# Side-chain changes in a minibinder against cysteine-rich CPCC

The target is a cysteine-rich CPCC protein from Paenibacillaceae, possibly a single domain of it. The binder is a helical miniprotein of 72 residues.

Target sequence: MKCGCQNPTTDLKLEADFLTDPIWCTICGYNLDPEDLSISPELLEIIEDWVSRYGEWIDIDTDTLVDRGIELEDEHNKEGIKIYEKLKIELGFKYELIYSPSVSARSYTNK

Starting binder: DKELVKKVSKIVKSAKENKKLNKKDIKKALKKIRKIIRDYKHEYFKKNKDEFEKYTIELKKLVVELRALLKQ

The two are predicted to dock like this:
Amino acid sequence: MKCGCQNPTTDLKLEADFLTDPIWCTICGYNLDPEDLSISPELLEIIEDWVSRYGEWIDIDTDTLVDRGIELEDEHNKEGIKIYEKLKIELGFKYELIYSPSVSARSYTNK
Amino acid sequence: DKELVKKVSKIVKSAKENKKLNKKDIKKALKKIRKIIRDYKHEYFKKNKDEFEKYTIELKKLVVELRALLKQ
Repeated sequence: MKCGCQNPTTDLKLEADFLTDPIWCTICGYNLDPEDLSISPELLEIIEDWVSRYGEWIDIDTDTLVDRGIELEDEHNKEGIKIYEKLKIELGFKYELIYSPSVSARSYTNK
Repeated sequence: DKELVKKVSKIVKSAKENKKLNKKDIKKALKKIRKIIRDYKHEYFKKNKDEFEKYTIELKKLVVELRALLKQ
């Protein structure tokens, strides 16, 4: 797996983002292609569905939180934890993984 | 910069014009967009580092348009 590090990374982060895949090298911050990892097709599909729902709690046109946006983010984070546990099972033999839940909806509620 | 937004816009436009588009095809288009953006962000351009931020909102709007097709 190519990243910005001098050596191939062994340290991964699961963190959903609006425009990119949700797997990152924690050392250099490069976004990684999940298909380059030894992830089962079933889990790849789950990850695809999950990342495609990131940010549904934000109205991009108005830059506002949608109705019940905190709940939507919480449910997305709960799904993320399940994906993270599955990834640890499939990839833990080679990689150290951490999970970074979304806090983007909460930033809209801080006054 | 302009080329990034044009590439993404073309993918979204093609998906919206395809009357036989299924959810698998929409997911493939979303995946392709993420790859294009990843490649752009990894490319080292002195003159383009700050400009990506200018296009983030436009790119998000295009992605939302494509995601809306998954909910039909």

The target site combines acidic residues (D21 and D33 in loops, E35, E45, E48 and D49 in helices) with hydrophobic and aromatic loop residues (F18, L19, Y30 and I60). The binder faces it with helices 2 and 3. Every structure and binding outcome here is computed, and none has been measured. Each trial mutates the best binder so far, called the baseline.

Trial 1. Provided K27→L, H42→Y and K46→G are present, the binder's hold on the target is predicted to tighten. In helix 2, L27 gives up salt bridges to target E45 and D49, but binder K23 now pairs with D49. Y42 keeps the histidine's contact with target Y30 and hydrogen bond to the target N31 backbone, and its larger ring also rests against N31. Loop position 46 makes no lasting contact. Credit cannot be divided, and all three mutations enter the baseline.

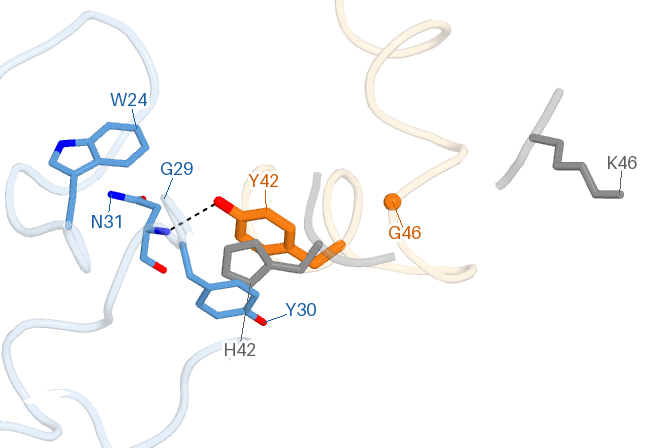
H42→Y and K46→G near target W24, G29, Y30 and N31, with old side chains gray, new ones orange and target residues blue. Throughout, dashed lines are the polar contacts of just the one model drawn; the description keeps to bonds found in a majority of the models.

Trial 2. The K28→A, K41→R, N48→F variant is predicted to bind less tightly than the baseline. Binder positions 28 and 48 stay clear of the target, while R41 grazes target W24 as well as T20. Elsewhere, binder F52 and V63 lose contact with target L19. That lost hydrophobic packing may matter, although the mutated residues' contacts do not explain it.

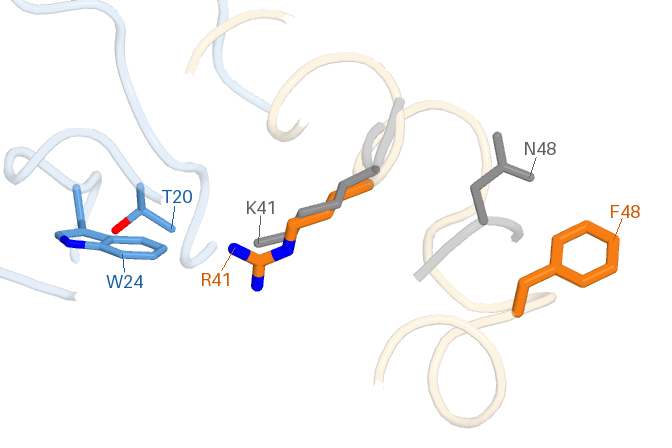
K41→R and N48→F with target T20 and W24.

Trial 3. For K2→N, K61→R and R67→Q, the predicted binding verdict is favorable. In helix 3, R61 trades contact with target I60 for a salt bridge to target D61, plausibly helped by its broad guanidinium group. Q67 sheds the arginine's packing against target F18 and S52 but retains hydrogen bonds to the target backbone at S52 and Y54, which need no charge. Binder N2 makes no steady contact. The three mutations are carried forward together.

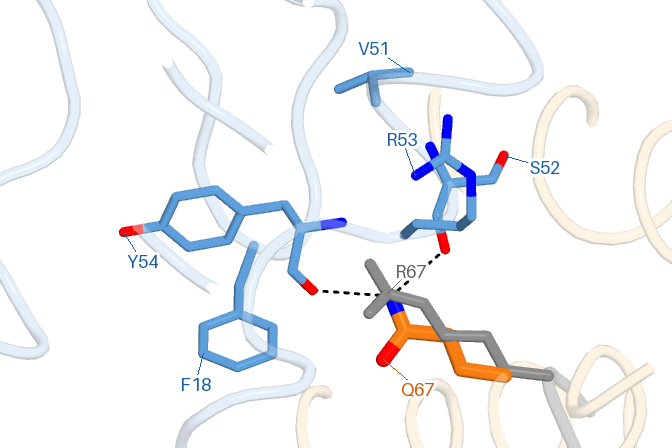
R67→Q beside target F18, V51, S52, R53 and Y54.

Trial 4. Introducing L30→F, K41→R and T56→V is expected to leave binding intact. The larger F30 settles against target S52, which leucine only brushes, while R41 and V56 remain marginal. The baseline stays. Since K41→R is tolerated here, it seems unlikely to explain trial 2 alone.

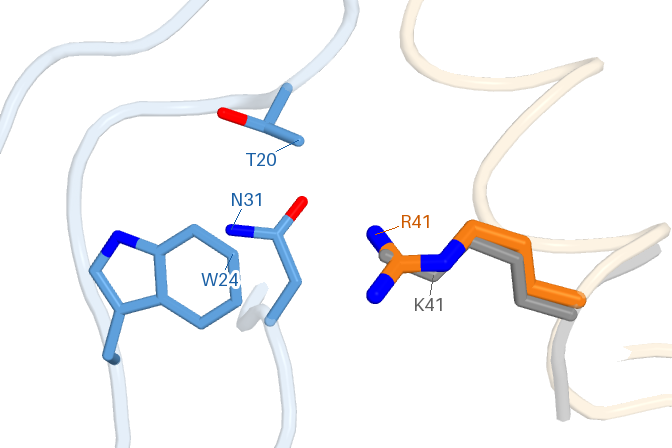
K41→R near target T20, W24 and N31.

Trial 5. With R34→E, Y42→S and L59→Y, the binder likely ranks far below the baseline in predicted binding. The model cannot place it reliably, so only the old contacts offer clues. Binder R34 pairs with target D21 and hydrogen-bonds to target S52, and glutamate there would presumably repel D21. S42 lacks the ring that meets target Y30, and Y59 may crowd target L19.

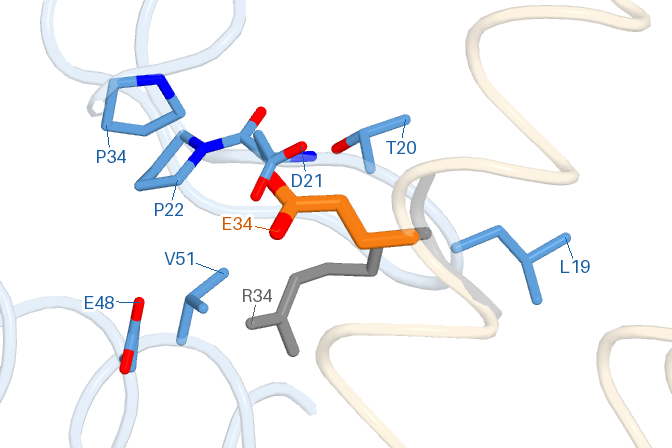
R34→E, overlaid on the baseline pose, among target L19, T20, D21, P22, P34, E48 and V51.

Trial 6. Engineered into the baseline, L30→F, F45→G and T56→V preserve predicted binding. F30 again meets target S52, and V56 only skims target L19. Binder loop position 45 has no steady contact as either residue, which may be why its ring is dispensable. The baseline is unchanged.

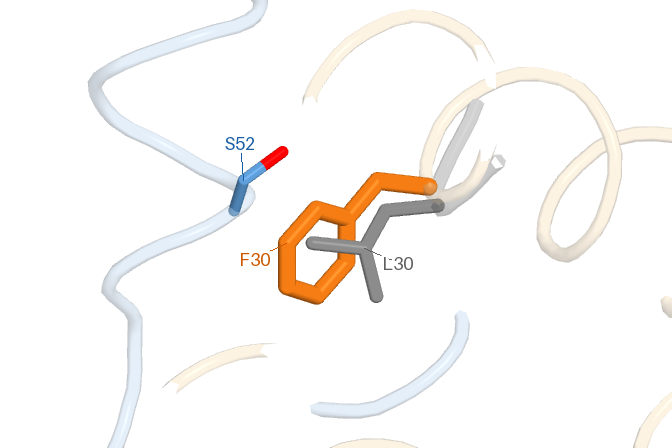
L30→F beside target S52.

Trial 7. Provided N22→T, L30→F and T56→V are present, the modelled grip holds steady. Binder loop position 22 stays off the interface, and F30 and V56 behave as before. The recurring contact with target S52 apparently adds little, and these mutations are not kept.

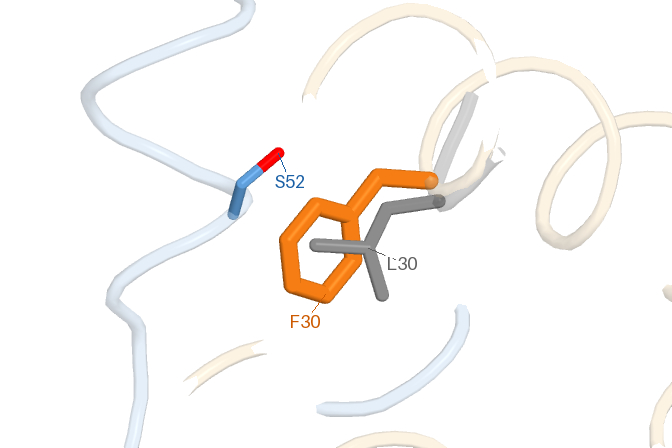
L30→F and target S52.

Trial 8. The L30→Q, R34→V, R61→Y variant is predicted to bind far less tightly than the baseline. V34 touches target L19, T20 and D21, but cannot form the arginine's salt bridge or hydrogen bond. Binder K31 switches from target E35 and E48 to D21 and D33. Y61 lies against target I60 and D61 without a salt bridge, and Q30 contacts target S52. Lost charge pairing on this acidic surface is a plausible cause.

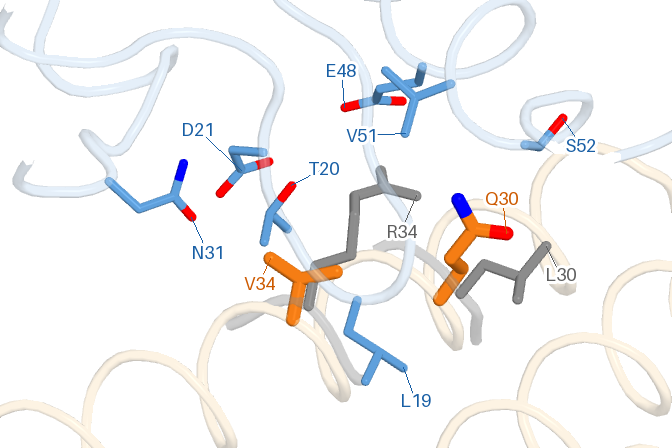
R34→V and L30→Q with target L19, T20, D21, N31, E48, V51 and S52.

Trial 9. For I11→T, I37→V and Y42→N, the computed binding verdict is unfavorable. V37 still reaches target L19. N42 keeps the contact with target Y30 and the backbone hydrogen bond, but no longer packs against target N31. Binder F52 leaves target L19, and binder L27 leaves target D49. Smaller side chains may fit less snugly, while T11, away from the target, could disturb helix 1.

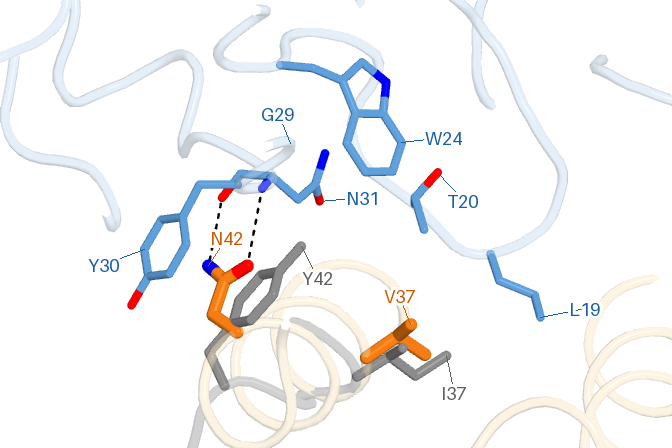
Y42→N and I37→V near target L19, T20, W24, G29, Y30 and N31.

Trial 10. Introducing R34→K, R38→V and Y42→T is expected to lower binding sharply, and no dependable complex emerges. In the baseline, R38 forms salt bridges with target D21 and D33 and lies along target N31 and L32. Valine has neither that reach nor that charge. K34 keeps its charge but has fewer hydrogen-bond donors, and T42 loses the ring, so each could contribute.

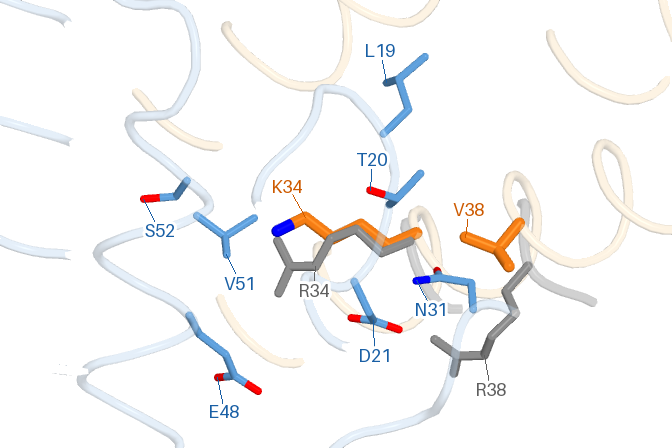
R34→K and R38→V with target L19, T20, D21, N31, E48, V51 and S52.

Trial 11. With K31→R, F52→M and L59→S, the binder likely falls far below the baseline in modelled binding. R31 retains the salt bridges to target E35 and E48. In helix 3, however, M52 loses target L19 and the small, polar S59 scarcely reaches it. Reduced hydrophobic cover of that leucine is the likelier explanation.

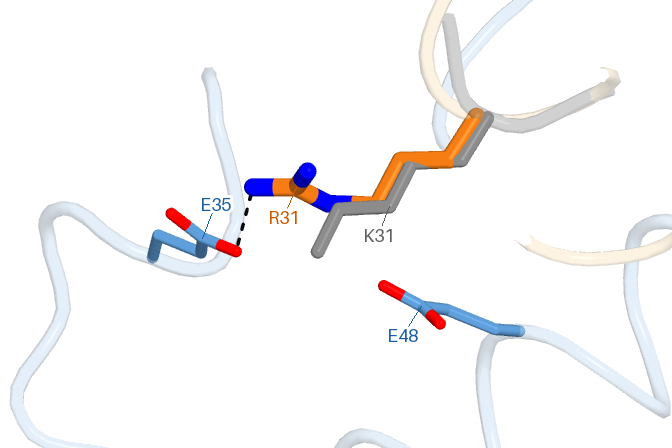
K31→R beside target E35 and E48.

Trial 12. Placed in the baseline, F52→L, Q67→F and L70→F loosen predicted binding. L52 no longer reaches target L19. F67 rests on target S52 and R53, but its ring cannot supply the glutamine's hydrogen bonds to the backbone. F70 loses a faint contact with target S52. The new packing apparently fails to offset these losses.

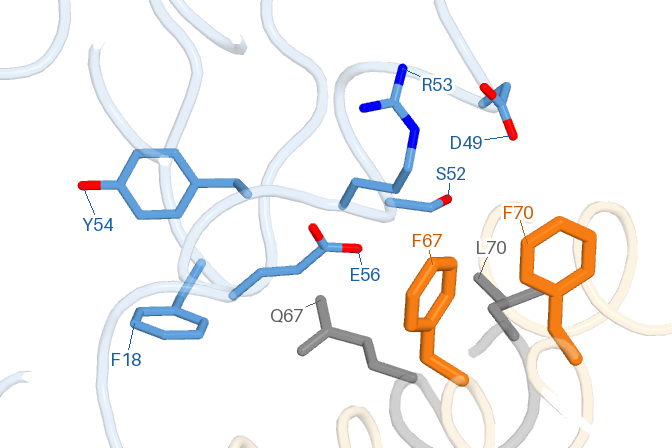
Q67→F and L70→F near target F18, D49, S52, R53, Y54 and E56.

Trial 13. Provided L27→F, Y42→M and R61→Y are present, the hold on the target is predicted to loosen. F27 spreads across target E48, D49 and S52, a polar patch that may offer a ring little. M42 still touches target Y30 but loses target N31, including the backbone hydrogen bond. Y61 again replaces the salt bridge to target D61 with packing.

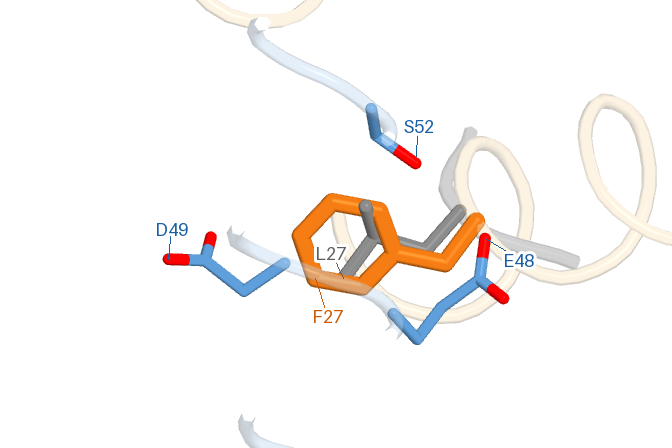
L27→F against target E48, D49 and S52.

Trial 14. The K24→L, L30→W, F52→Y variant is predicted to bind much less tightly than the baseline. L24 forfeits a salt bridge to target E45, while Y52 maintains contact with target L19. W30 meets target S52, and binder R34 loses its contacts with target V51 and S52. The indole may crowd the arginine where the smaller phenylalanine does not, though this is not isolated.

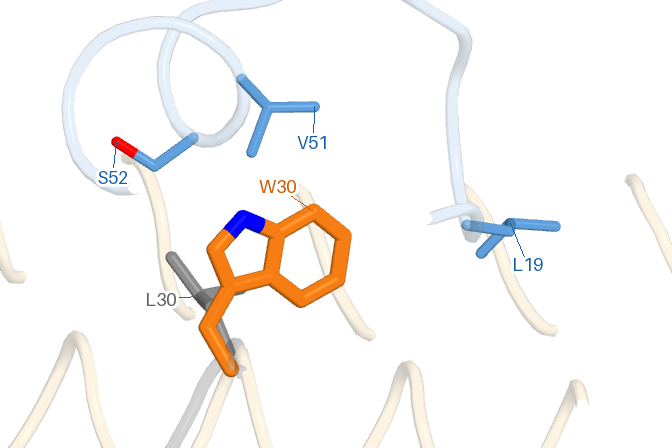
L30→W near target L19, V51 and S52.

Trial 15. For L30→I, I37→E and R38→E, the predicted binding verdict is strongly unfavorable, with no trustworthy arrangement of the complex. E38 would bring negative charge to target D21 and D33, and E37 would replace a hydrophobic partner of target L19 with a carboxylate. Both seem more disruptive than the conservative I30.

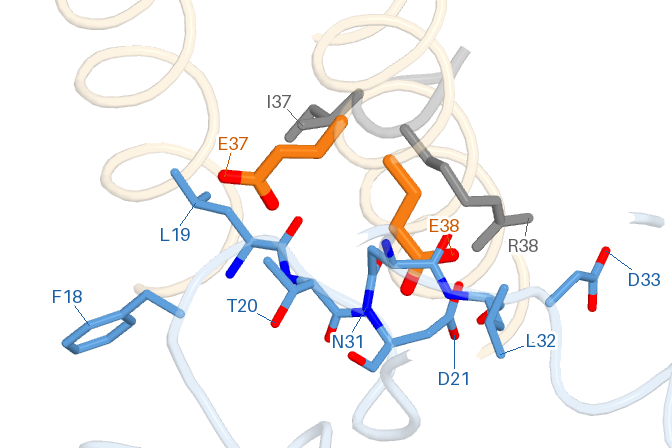
R38→E and I37→E, overlaid on the baseline pose, with target F18, L19, T20, D21, N31, L32 and D33.

Trial 16. Introducing L30→I, K31→R and R38→A is expected to reduce binding greatly, and the binder's position is again uncertain. R31 keeps its charge, and position 30 starts with only a faint contact. Alanine cannot pair with target D21 or D33, suggesting that removing R38 may be costly even without charge reversal.

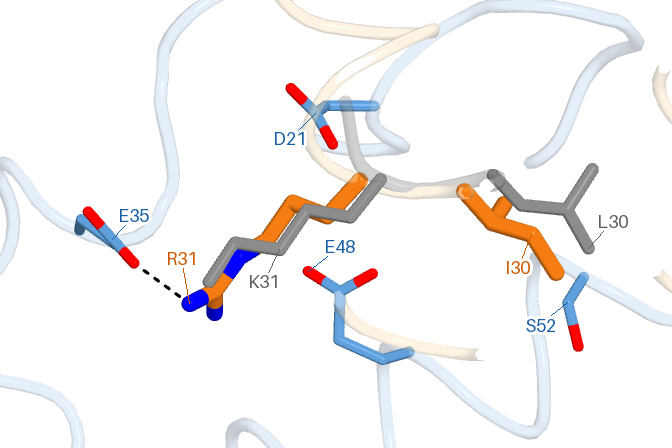
K31→R and L30→I near target D21, E35, E48 and S52.

Trial 17. With R38→A, L59→F and Q67→E, the binder likely ranks far below the baseline in computed binding, and cannot be docked with confidence. A38 again removes the partner of target D21 and D33. F59 may be too bulky beside target L19, and E67 lacks the amide that can donate hydrogen bonds to the target backbone.

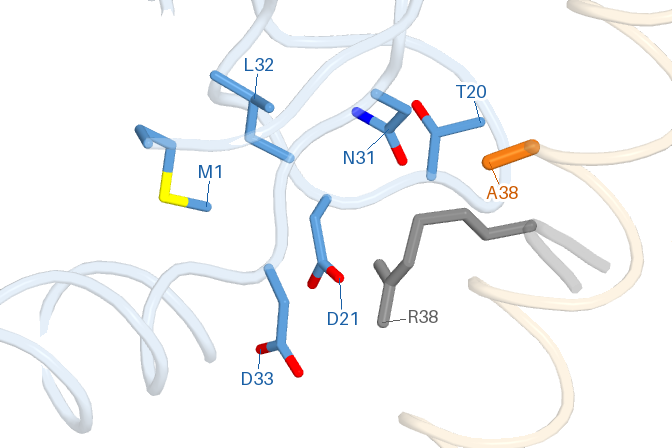
R38→A with target M1, T20, D21, N31, L32 and D33.

The best design is that of trial 3, carrying K2→N, K27→L, H42→Y, K46→G, K61→R and R67→Q. It is predicted to bind better than the start, with a confidently modelled interface.

Final binder: DNELVKKVSKIVKSAKENKKLNKKDILKALKKIRKIIRDYKYEYFGKNKDEFEKYTIELKRLVVELQALLKQ

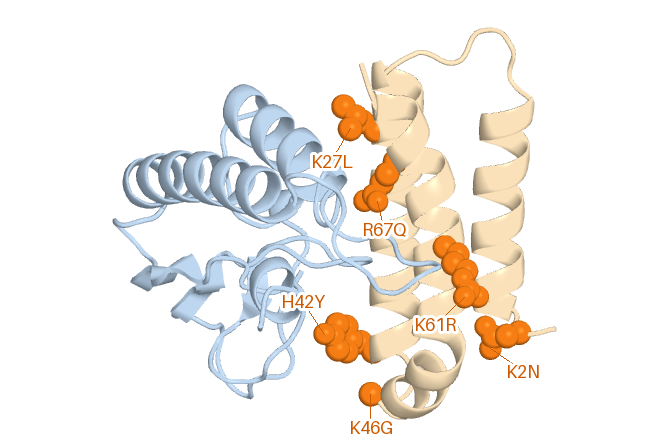
The final complex, with the target pale blue, the binder pale orange and mutated side chains as orange spheres.

The predictions favor long, positive side chains facing the target's acids, above all binder R34 and R38 around target D21 and D33. Binder K23, K24, K31 and R61 extend this pairing. Target L19 appears to want hydrophobic cover from binder I37, F52, L59 and V63, with binder K60 alongside. Binder Y42 offers a ring to target Y30 and N31, and binder Q67 an amide to the target backbone at S52 and Y54.

Because mutations come in groups, these preferences are inferences. The predictions argue against replacing R34 or R38, adding acids to the binding face, removing the ring at 42, or resizing the binder residues around target L19. Extra bulk at binder position 30 brings no predicted gain.